# A nanobody on the strands of a bacterial cytoplasmic protein

The binder covers a surface built mostly of beta strands, where aromatic and aliphatic side chains lie among glutamates. The target is a bacterial cytoplasmic protein, and the binder is a nanobody that reaches it mainly through its CDR1 and CDR3 loops.

Target: MRPLRTFALGLLSTTLWLLVGEPTNAQDPVRLAPKNIKVVLENNRVRVYEVRIKPGEKIPMHSHPPHLTYSLSTARGKYSSPDGETAIGEAKPGEVFWSEAITHASENVGTTEIFALVVELKEPPKKKSK

Starting nanobody: QVQLQESGGGLVQAGGSLRLSCAASGHTFRWYNFGWFRQAPGKEREFVGAISASGSGTSYADSVKDRFTISRDNAKNTVYLEMNNLKPEDTAVYYCAARFRTISRYIEPEAYNYWGQGTQVTVSS

Folding the sequences together gives this model.
Amino acid sequence: MRPLRTFALGLLSTTLWLLVGEPTNAQDPVRLAPKNIKVVLENNRVRVYEVRIKPGEKIPMHSHPPHLTYSLSTARGKYSSPDGETAIGEAKPGEVFWSEAITHASENVGTTEIFALVVELKEPPKKKSK
Amino acid sequence: QVQLQESGGGLVQAGGSLRLSCAASGHTFRWYNFGWFRQAPGKEREFVGAISASGSGTSYADSVKDRFTISRDNAKNTVYLEMNNLKPEDTAVYYCAARFRTISRYIEPEAYNYWGQGTQVTVSS
């Protein structure tokens, strides 16, 4: 009778196939905070989404292109830059804000849900080839 | 979280010029929209002009348009109000004010969270 031992001397050459995909925008707020953000319109000029942030909730560091914010709520947000500087932003329903491109984290430090509509500007489409 | 200090006020004859400065504290200067307001005796505080956080957007009250210029220097954390062709009706205490981001109601004093102490401008005839 031959022994039934399966030998384990083989080096398992595991070729680890790392899927190196296209660089993703890890700072895209829609990807980072899908529970807080609902895209409602997108074309080649703008991306428009609703944002809802409960009291005490945080959105981690993320980036916006130039954008407009229409506040649908009373809001009190704390915004943090990558170098740790902070600012408080307050809003009432119906207020409109303009911001240049920015990278920040945000936190609802108020007592009510932040609710806003964000309109992100896209780069103009490239001209078609000559 | 920002402190503001105006300077450069004084007495000037009609037709003269002054430059006001508003020194701002902190490293978040670049995030703030700034406004200039003024208050004459017996009158309400009124909008003079505003400058966006980027510095590319400026707005002025009709009464000062083409005579006053707002600028900002991010390296010095300072906002300026250059006032030319001054008139006796420009006599007032001038206030610098700041708010995080540019807001649609930027002409309203209530939109601003931080205020300086004011600097007196007196224009004699």
């Amino acid at each position: 009778m031959r022994p039934l031992r399966t030998f384990a001397l083989g080096l398992l050459s595991t070729t680890l196939w790392l899927l190196v995909g296209e660089p993703t925008n890890a700072q895209d707020p829609v990807r980072l905070a899908p529970k807080n953000i609902k895209v409602v319109l997108e074309n080649n000029r703008v991306r428009v989404y609703e944002v809802r942030i409960k009291p005490g909730e945080k959105i981690p560091m993320h980036s916006h292109p130039p954008h407009l914010t229409y506040s649908l709520s009373t809001a009190r947000g704390k915004y943090s830059s990558p170098d740790g500087e902070t600012a408080i932003g307050e809003a009432k329903p119906g207020e409109v804000f303009w911001s240049e491109a920015i990278t920040h984290a945000s936190e609802n430090v108020g007592t009510t849900e932040i609710f806003a509509l964000v309109v992100e500007l896209k780069e103009p489409p490239k001209k078609k080839s000559k | 979280q920002v402190q503001l200090q105006e300077s450069g006020g004084g007495l000037v004859q009609a037709g003269g010029s002054l430059r006001l400065s508003c020194a701002a504290s902190g490293h978040t200067f670049r995030w703030y929209n700034f406004g200039w307001f003024r208050q004459a005796p017996g009158k309400e505080r009124e909008f003079v002009g505003a400058i966006s956080a980027s510095g590319s957007g400026t707005s002025y009250a009709d009464s000062v348009k083409d005579r006053f210029t707002i600028s900002r220097d991010n390296a010095k954390n300072t906002v300026y109000l250059e006032m030319n062709n001054l008139k006796p009706e420009d006599t007032a205490v001038y206030y610098c004010a700041a708010r995080f981001r540019t807001i649609s109601r930027y002409i309203e004093p209530e939109a601003y969270n931080y205020w300086g102490q004011g600097t007196q401008v007196t224009v004699s005839s």

Residues are numbered sequentially along each chain, without an antibody numbering scheme. All structures and outcomes here are computed predictions and may not reflect real binding. Each step mutates the incumbent, the best design so far.

## CDR3 and CDR1 against the strands

Step 1 makes T102->S in CDR3, where the threonine's backbone hydrogen-bonds to that of target W98. Predicted binding by the variant resembles that of the incumbent, which stays. Serine keeps the backbone bond, suggesting that threonine's methyl group adds little.

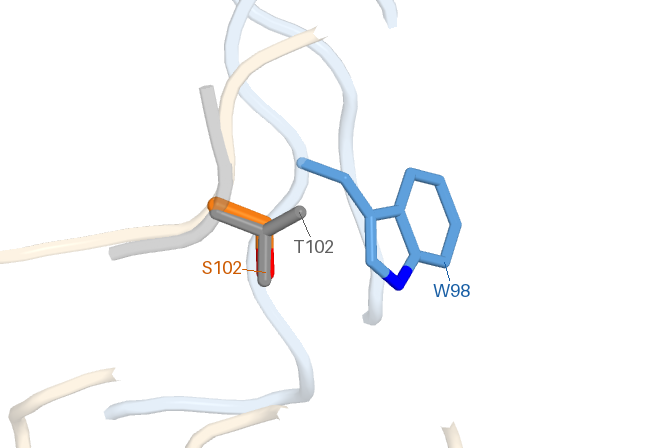
T102->S beside target W98, with the old side chain gray, the new one orange and target residues blue. Each close-up shows one of several predicted models, with close polar atoms joined by dashes; the description keeps to bonds found in a majority of the models.

Step 2 tries W31->R in CDR1, replacing a tryptophan that rests against target Y79, S80, S81, T86 and A87. With this mutation, predicted binding is down. The variant has no reliable placement on the target. A flexible, charged chain is probably a poor substitute for the broad ring.

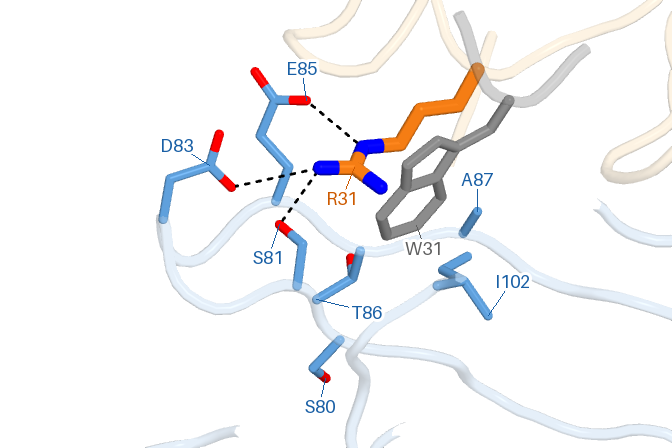
W31->R near target S80, S81, T86 and A87.

Step 3 is F100->Y, at a CDR3 ring lying against target Y79, A87, I88 and G89. Predicted binding improves, and the variant becomes the incumbent. Tyrosine still contacts target Y79 and A87, now meets I102, and hydrogen-bonds to target H104. The added hydroxyl plausibly supplies a polar anchor while preserving aromatic packing. CDR1 also adjusts: binder H27 gains a hydrogen bond to target D83, while binder R30 loses its salt bridge to E85.

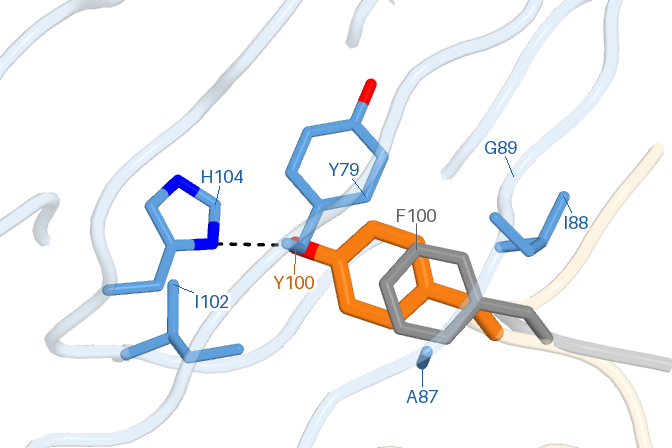
F100->Y among target Y79, A87, I102 and H104.

## CDR1 near target E85 and Y79

Step 4 introduces T28->M, where threonine touches target E85 and hydrogen-bonds to it through both side chain and backbone. The variant trails the incumbent in predicted binding, and its position on the target is uncertain. Losing the hydroxyl may be costly in this particular design.

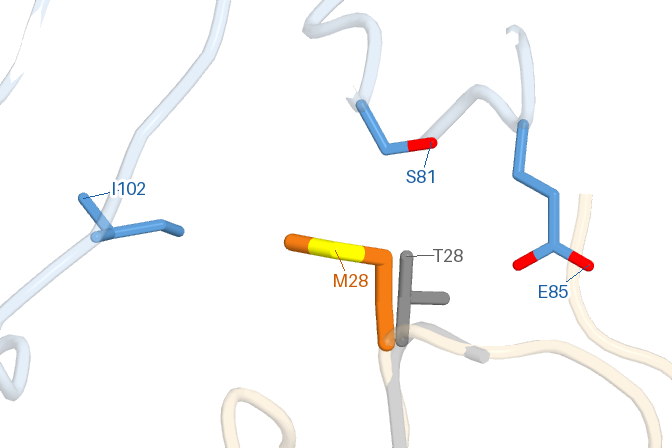
T28->M near target S81 and E85, with the variant laid onto the earlier design's pose.

Step 5 makes W31->V. The tryptophan currently contacts target Y79, S80, S81, A87, I102 and H104. Here predicted binding is down, and no dependable pose emerges. Valine is hydrophobic but small, so together with the arginine result, this suggests that the site needs a broad surface.

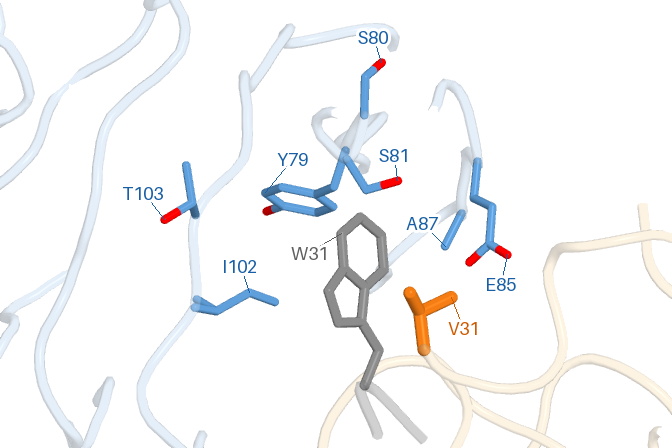
W31->V near target Y79, S81, A87 and I102.

## CDR3 around target F97

Step 6 tests R101->W, replacing an arginine that hydrogen-bonds to target T69 and lies against F97 and S99. Predicted binding worsens sharply, leaving no trustworthy pose. A rigid indole probably cannot follow the path of arginine's slender chain and polar tip.

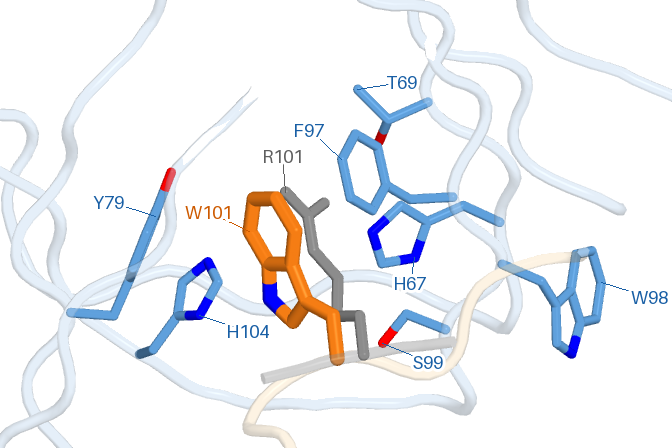
R101->W near target T69, F97 and S99.

Step 7 combines R99->S and R101->G. Binder R99 hydrogen-bonds to the backbone of target E90 and touches F97, while R101 contacts T69, F97 and S99. The variant falls far behind the incumbent in predicted binding and cannot be placed with confidence. Removing both long, positive side chains near a glutamate-rich surface is a likely cause, though their shares cannot be separated.

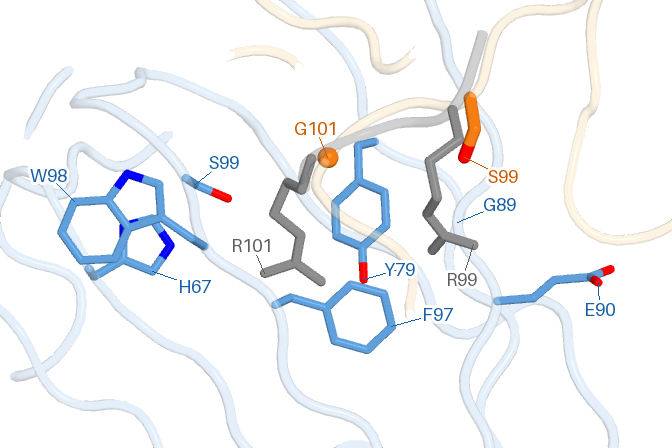
R99->S and R101->G near target E90, F97 and S99.

Step 8 is I103->G, removing a side chain that leans on target F97. Predicted binding is up by a large margin, making this the incumbent. Glycine only grazes target E95, V96 and F97, but binder R99 gains a salt bridge to E95, and binder S104 a hydrogen bond to the V96 backbone. Less bulk or more backbone freedom may let the loop settle against the strand.

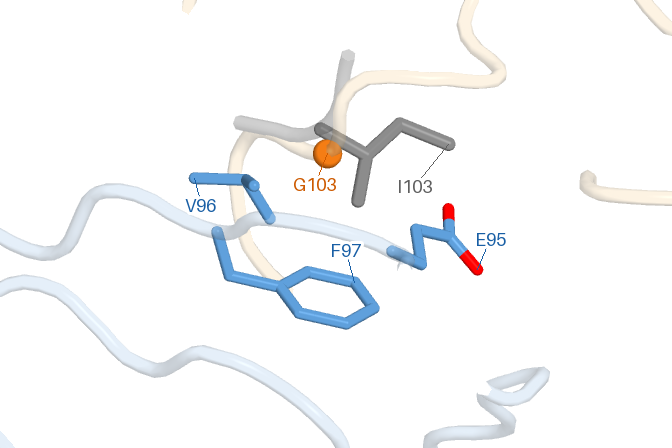
I103->G beside target E95, V96 and F97.

## CDR1 and CDR3 from target S81 to I102

Step 9 pairs T28->M with N33->Q. The threonine touches and hydrogen-bonds to target E85, while the asparagine has no stable target contact. Predicted binding improves, and both mutations enter the incumbent. Methionine spreads across target S81, E85, T86 and A87, and binder W31 shifts from Y79, S80 and S81 toward A101. Glutamine makes no lasting contact either. Since T28->M alone lowered predicted binding in an earlier background, neither mutation can be given the credit.

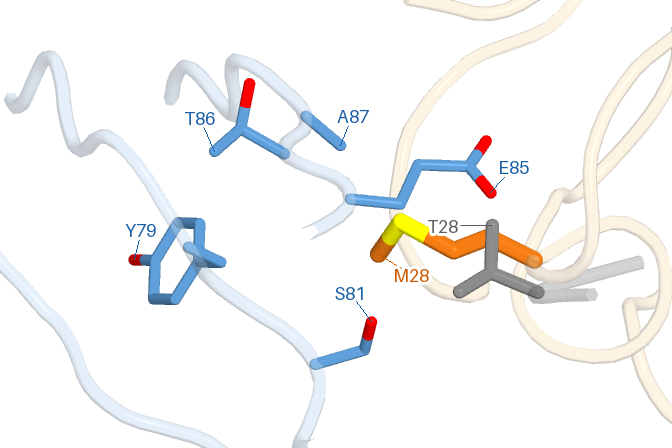
T28->M against target S81, E85, T86 and A87.

Step 10 combines G103->D and Y114->H. The glycine skims target E95, V96 and F97, and the tyrosine hydrogen-bonds to the backbone of target I88. Predicted binding by the variant lies far below the incumbent's, with no reliable pose. Aspartate may crowd the strand and repel E95, and histidine may miss tyrosine's bond. Either could be responsible.

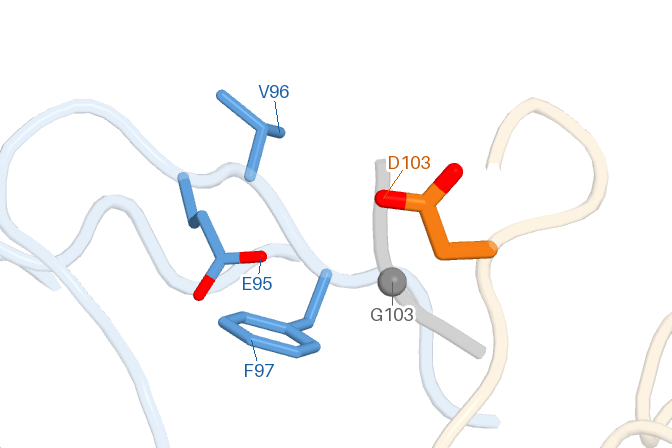
G103->D beside target E95, V96 and F97.

Step 11 makes M28->T and T102->S. The methionine covers target S81, E85, T86 and A87, and binder T102 pairs with the W98 backbone. Predicted binding is flat, so the incumbent stays. The restored threonine hydrogen-bonds to E85, serine keeps the backbone pairing, and binder W31 returns to target Y79, S80 and S81. Methionine therefore seems dispensable.

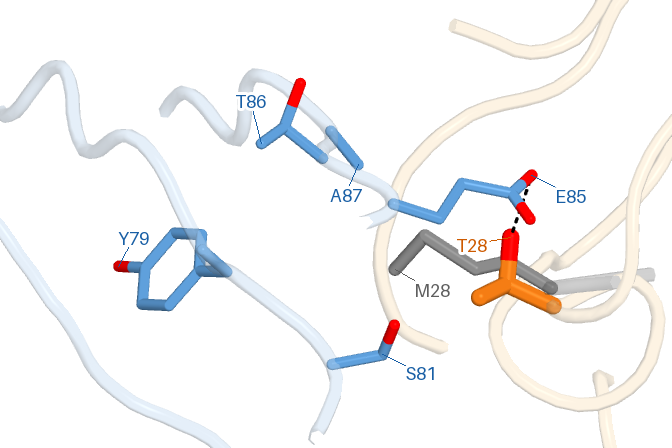
M28->T near target S81, E85, T86 and A87.

Step 12 tries S104->I, where serine hydrogen-bonds to the backbone of target V96 through both its own backbone and its hydroxyl. Predicted binding worsens. Isoleucine keeps the backbone pairing and rests against target E95 and V96, but this packing apparently does not repay the lost hydroxyl bond. Binder Y100 also loses packing against target H104.

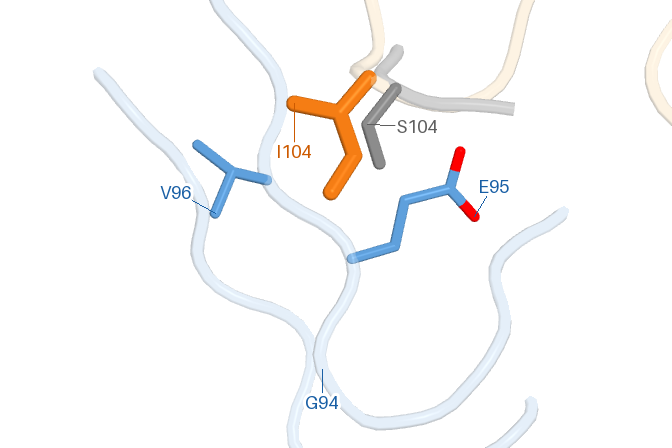
S104->I beside target E95 and V96, with the old binder laid onto the new pose.

Step 13 is Y32->P, at a tyrosine that touches target A87. Predicted binding is down steeply. Proline holds no steady contact, binder H27 loses its bond to target D83, and binder W31 leaves target A101 and I102. Proline's constrained backbone probably reshapes CDR1.

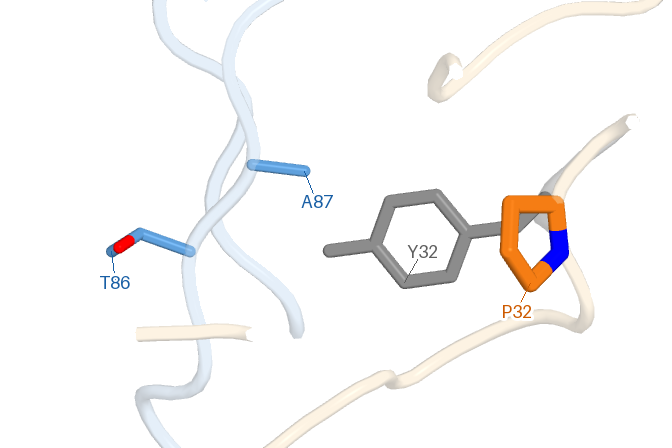
Y32->P near target T86 and A87.

Step 14 joins W31->F and T102->L. The tryptophan contacts target A101 and I102, and the threonine pairs with the W98 backbone. Predicted binding worsens greatly. Phenylalanine reaches only target I102, while leaucine keeps the backbone bond and adds packing on W98. The smaller ring fits the pattern of earlier losses at position 31, but the leucine may also contribute.

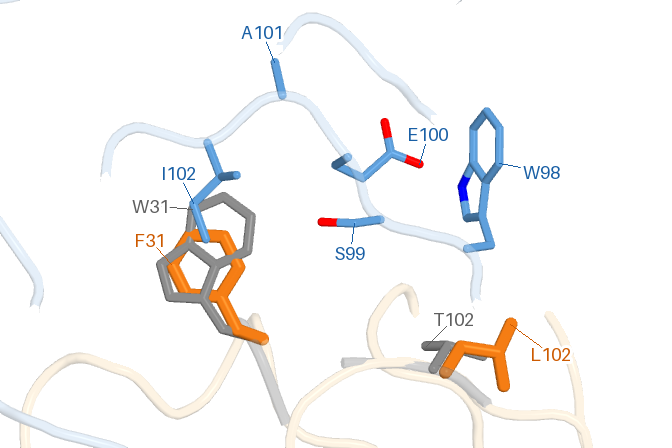
W31->F and T102->L near target W98, A101 and I102.

Step 15 makes S104->T, again at the serine bonded to the backbone of target V96. The variant roughly matches the incumbent in predicted binding and is not carried forward. Threonine keeps both kinds of hydrogen bond, packs against V96 and adds a backbone bond to target E95. Set beside isoleucine, it suggests that the hydroxyl matters and branching is tolerated.

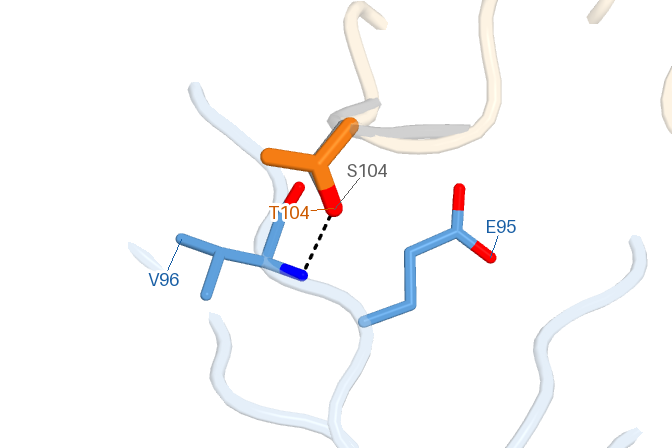
S104->T beside target E95 and V96.

Step 16 tests M28->N, replacing the methionine that lies over target S81, E85, T86 and A87. Predicted binding holds, and the incumbent stays. Asparagine hydrogen-bonds to target S81 and E85, while binder H27 loses its bond to D83. Polar contacts appear able to stand in for methionine's packing.

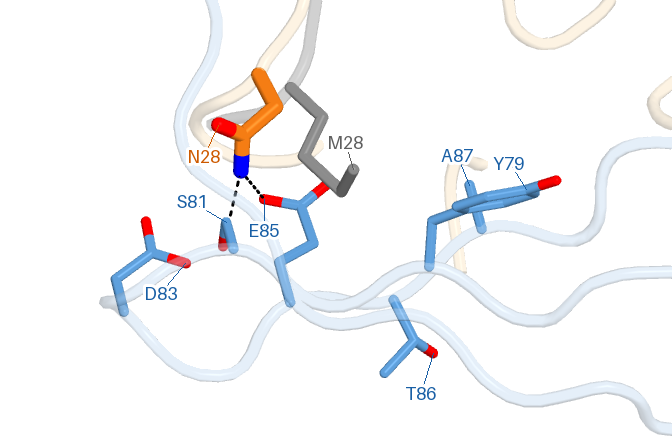
M28->N near target S81, E85, T86 and A87.

## The interface as a whole

The best design comes from step 9 and carries T28->M, N33->Q, F100->Y and I103->G. Its interface is modelled with confidence, and its predicted binding is far better than the starting nanobody's.

Final nanobody: QVQLQESGGGLVQAGGSLRLSCAASGHMFRWYQFGWFRQAPGKEREFVGAISASGSGTSYADSVKDRFTISRDNAKNTVYLEMNNLKPEDTAVYYCAARYRTGSRYIEPEAYNYWGQGTQVTVSS

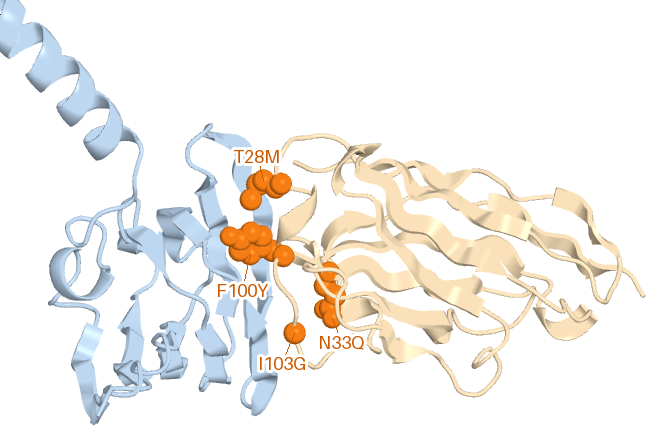
The final complex, with the target pale blue, the binder pale orange and side chains that differ from the start as orange spheres.

The predictions favor a CDR3 that pairs its backbone with target V96 and W98, with threonine or serine at binder position 102, glycine at 103 and a small hydroxyl side chain at 104. They favor tyrosine at 100, packing on target Y79 and A87 and bonding to H104. Arginines at binder positions 99 and 101 appear worth keeping, with R99 and R105 forming salt bridges to target E95.

In CDR1, the predictions favor tryptophan at 31 and tyrosine at 32, while position 28 accepts methionine, threonine or asparagine once the other changes are in place. They disfavor smaller or charged residues at 31, proline at 32, tryptophan at 101 and isoleucine at 103 or 104. Aspartate at 103, histidine at 114 and leucine at 102 also warrant caution, though each appears only alongside another mutation.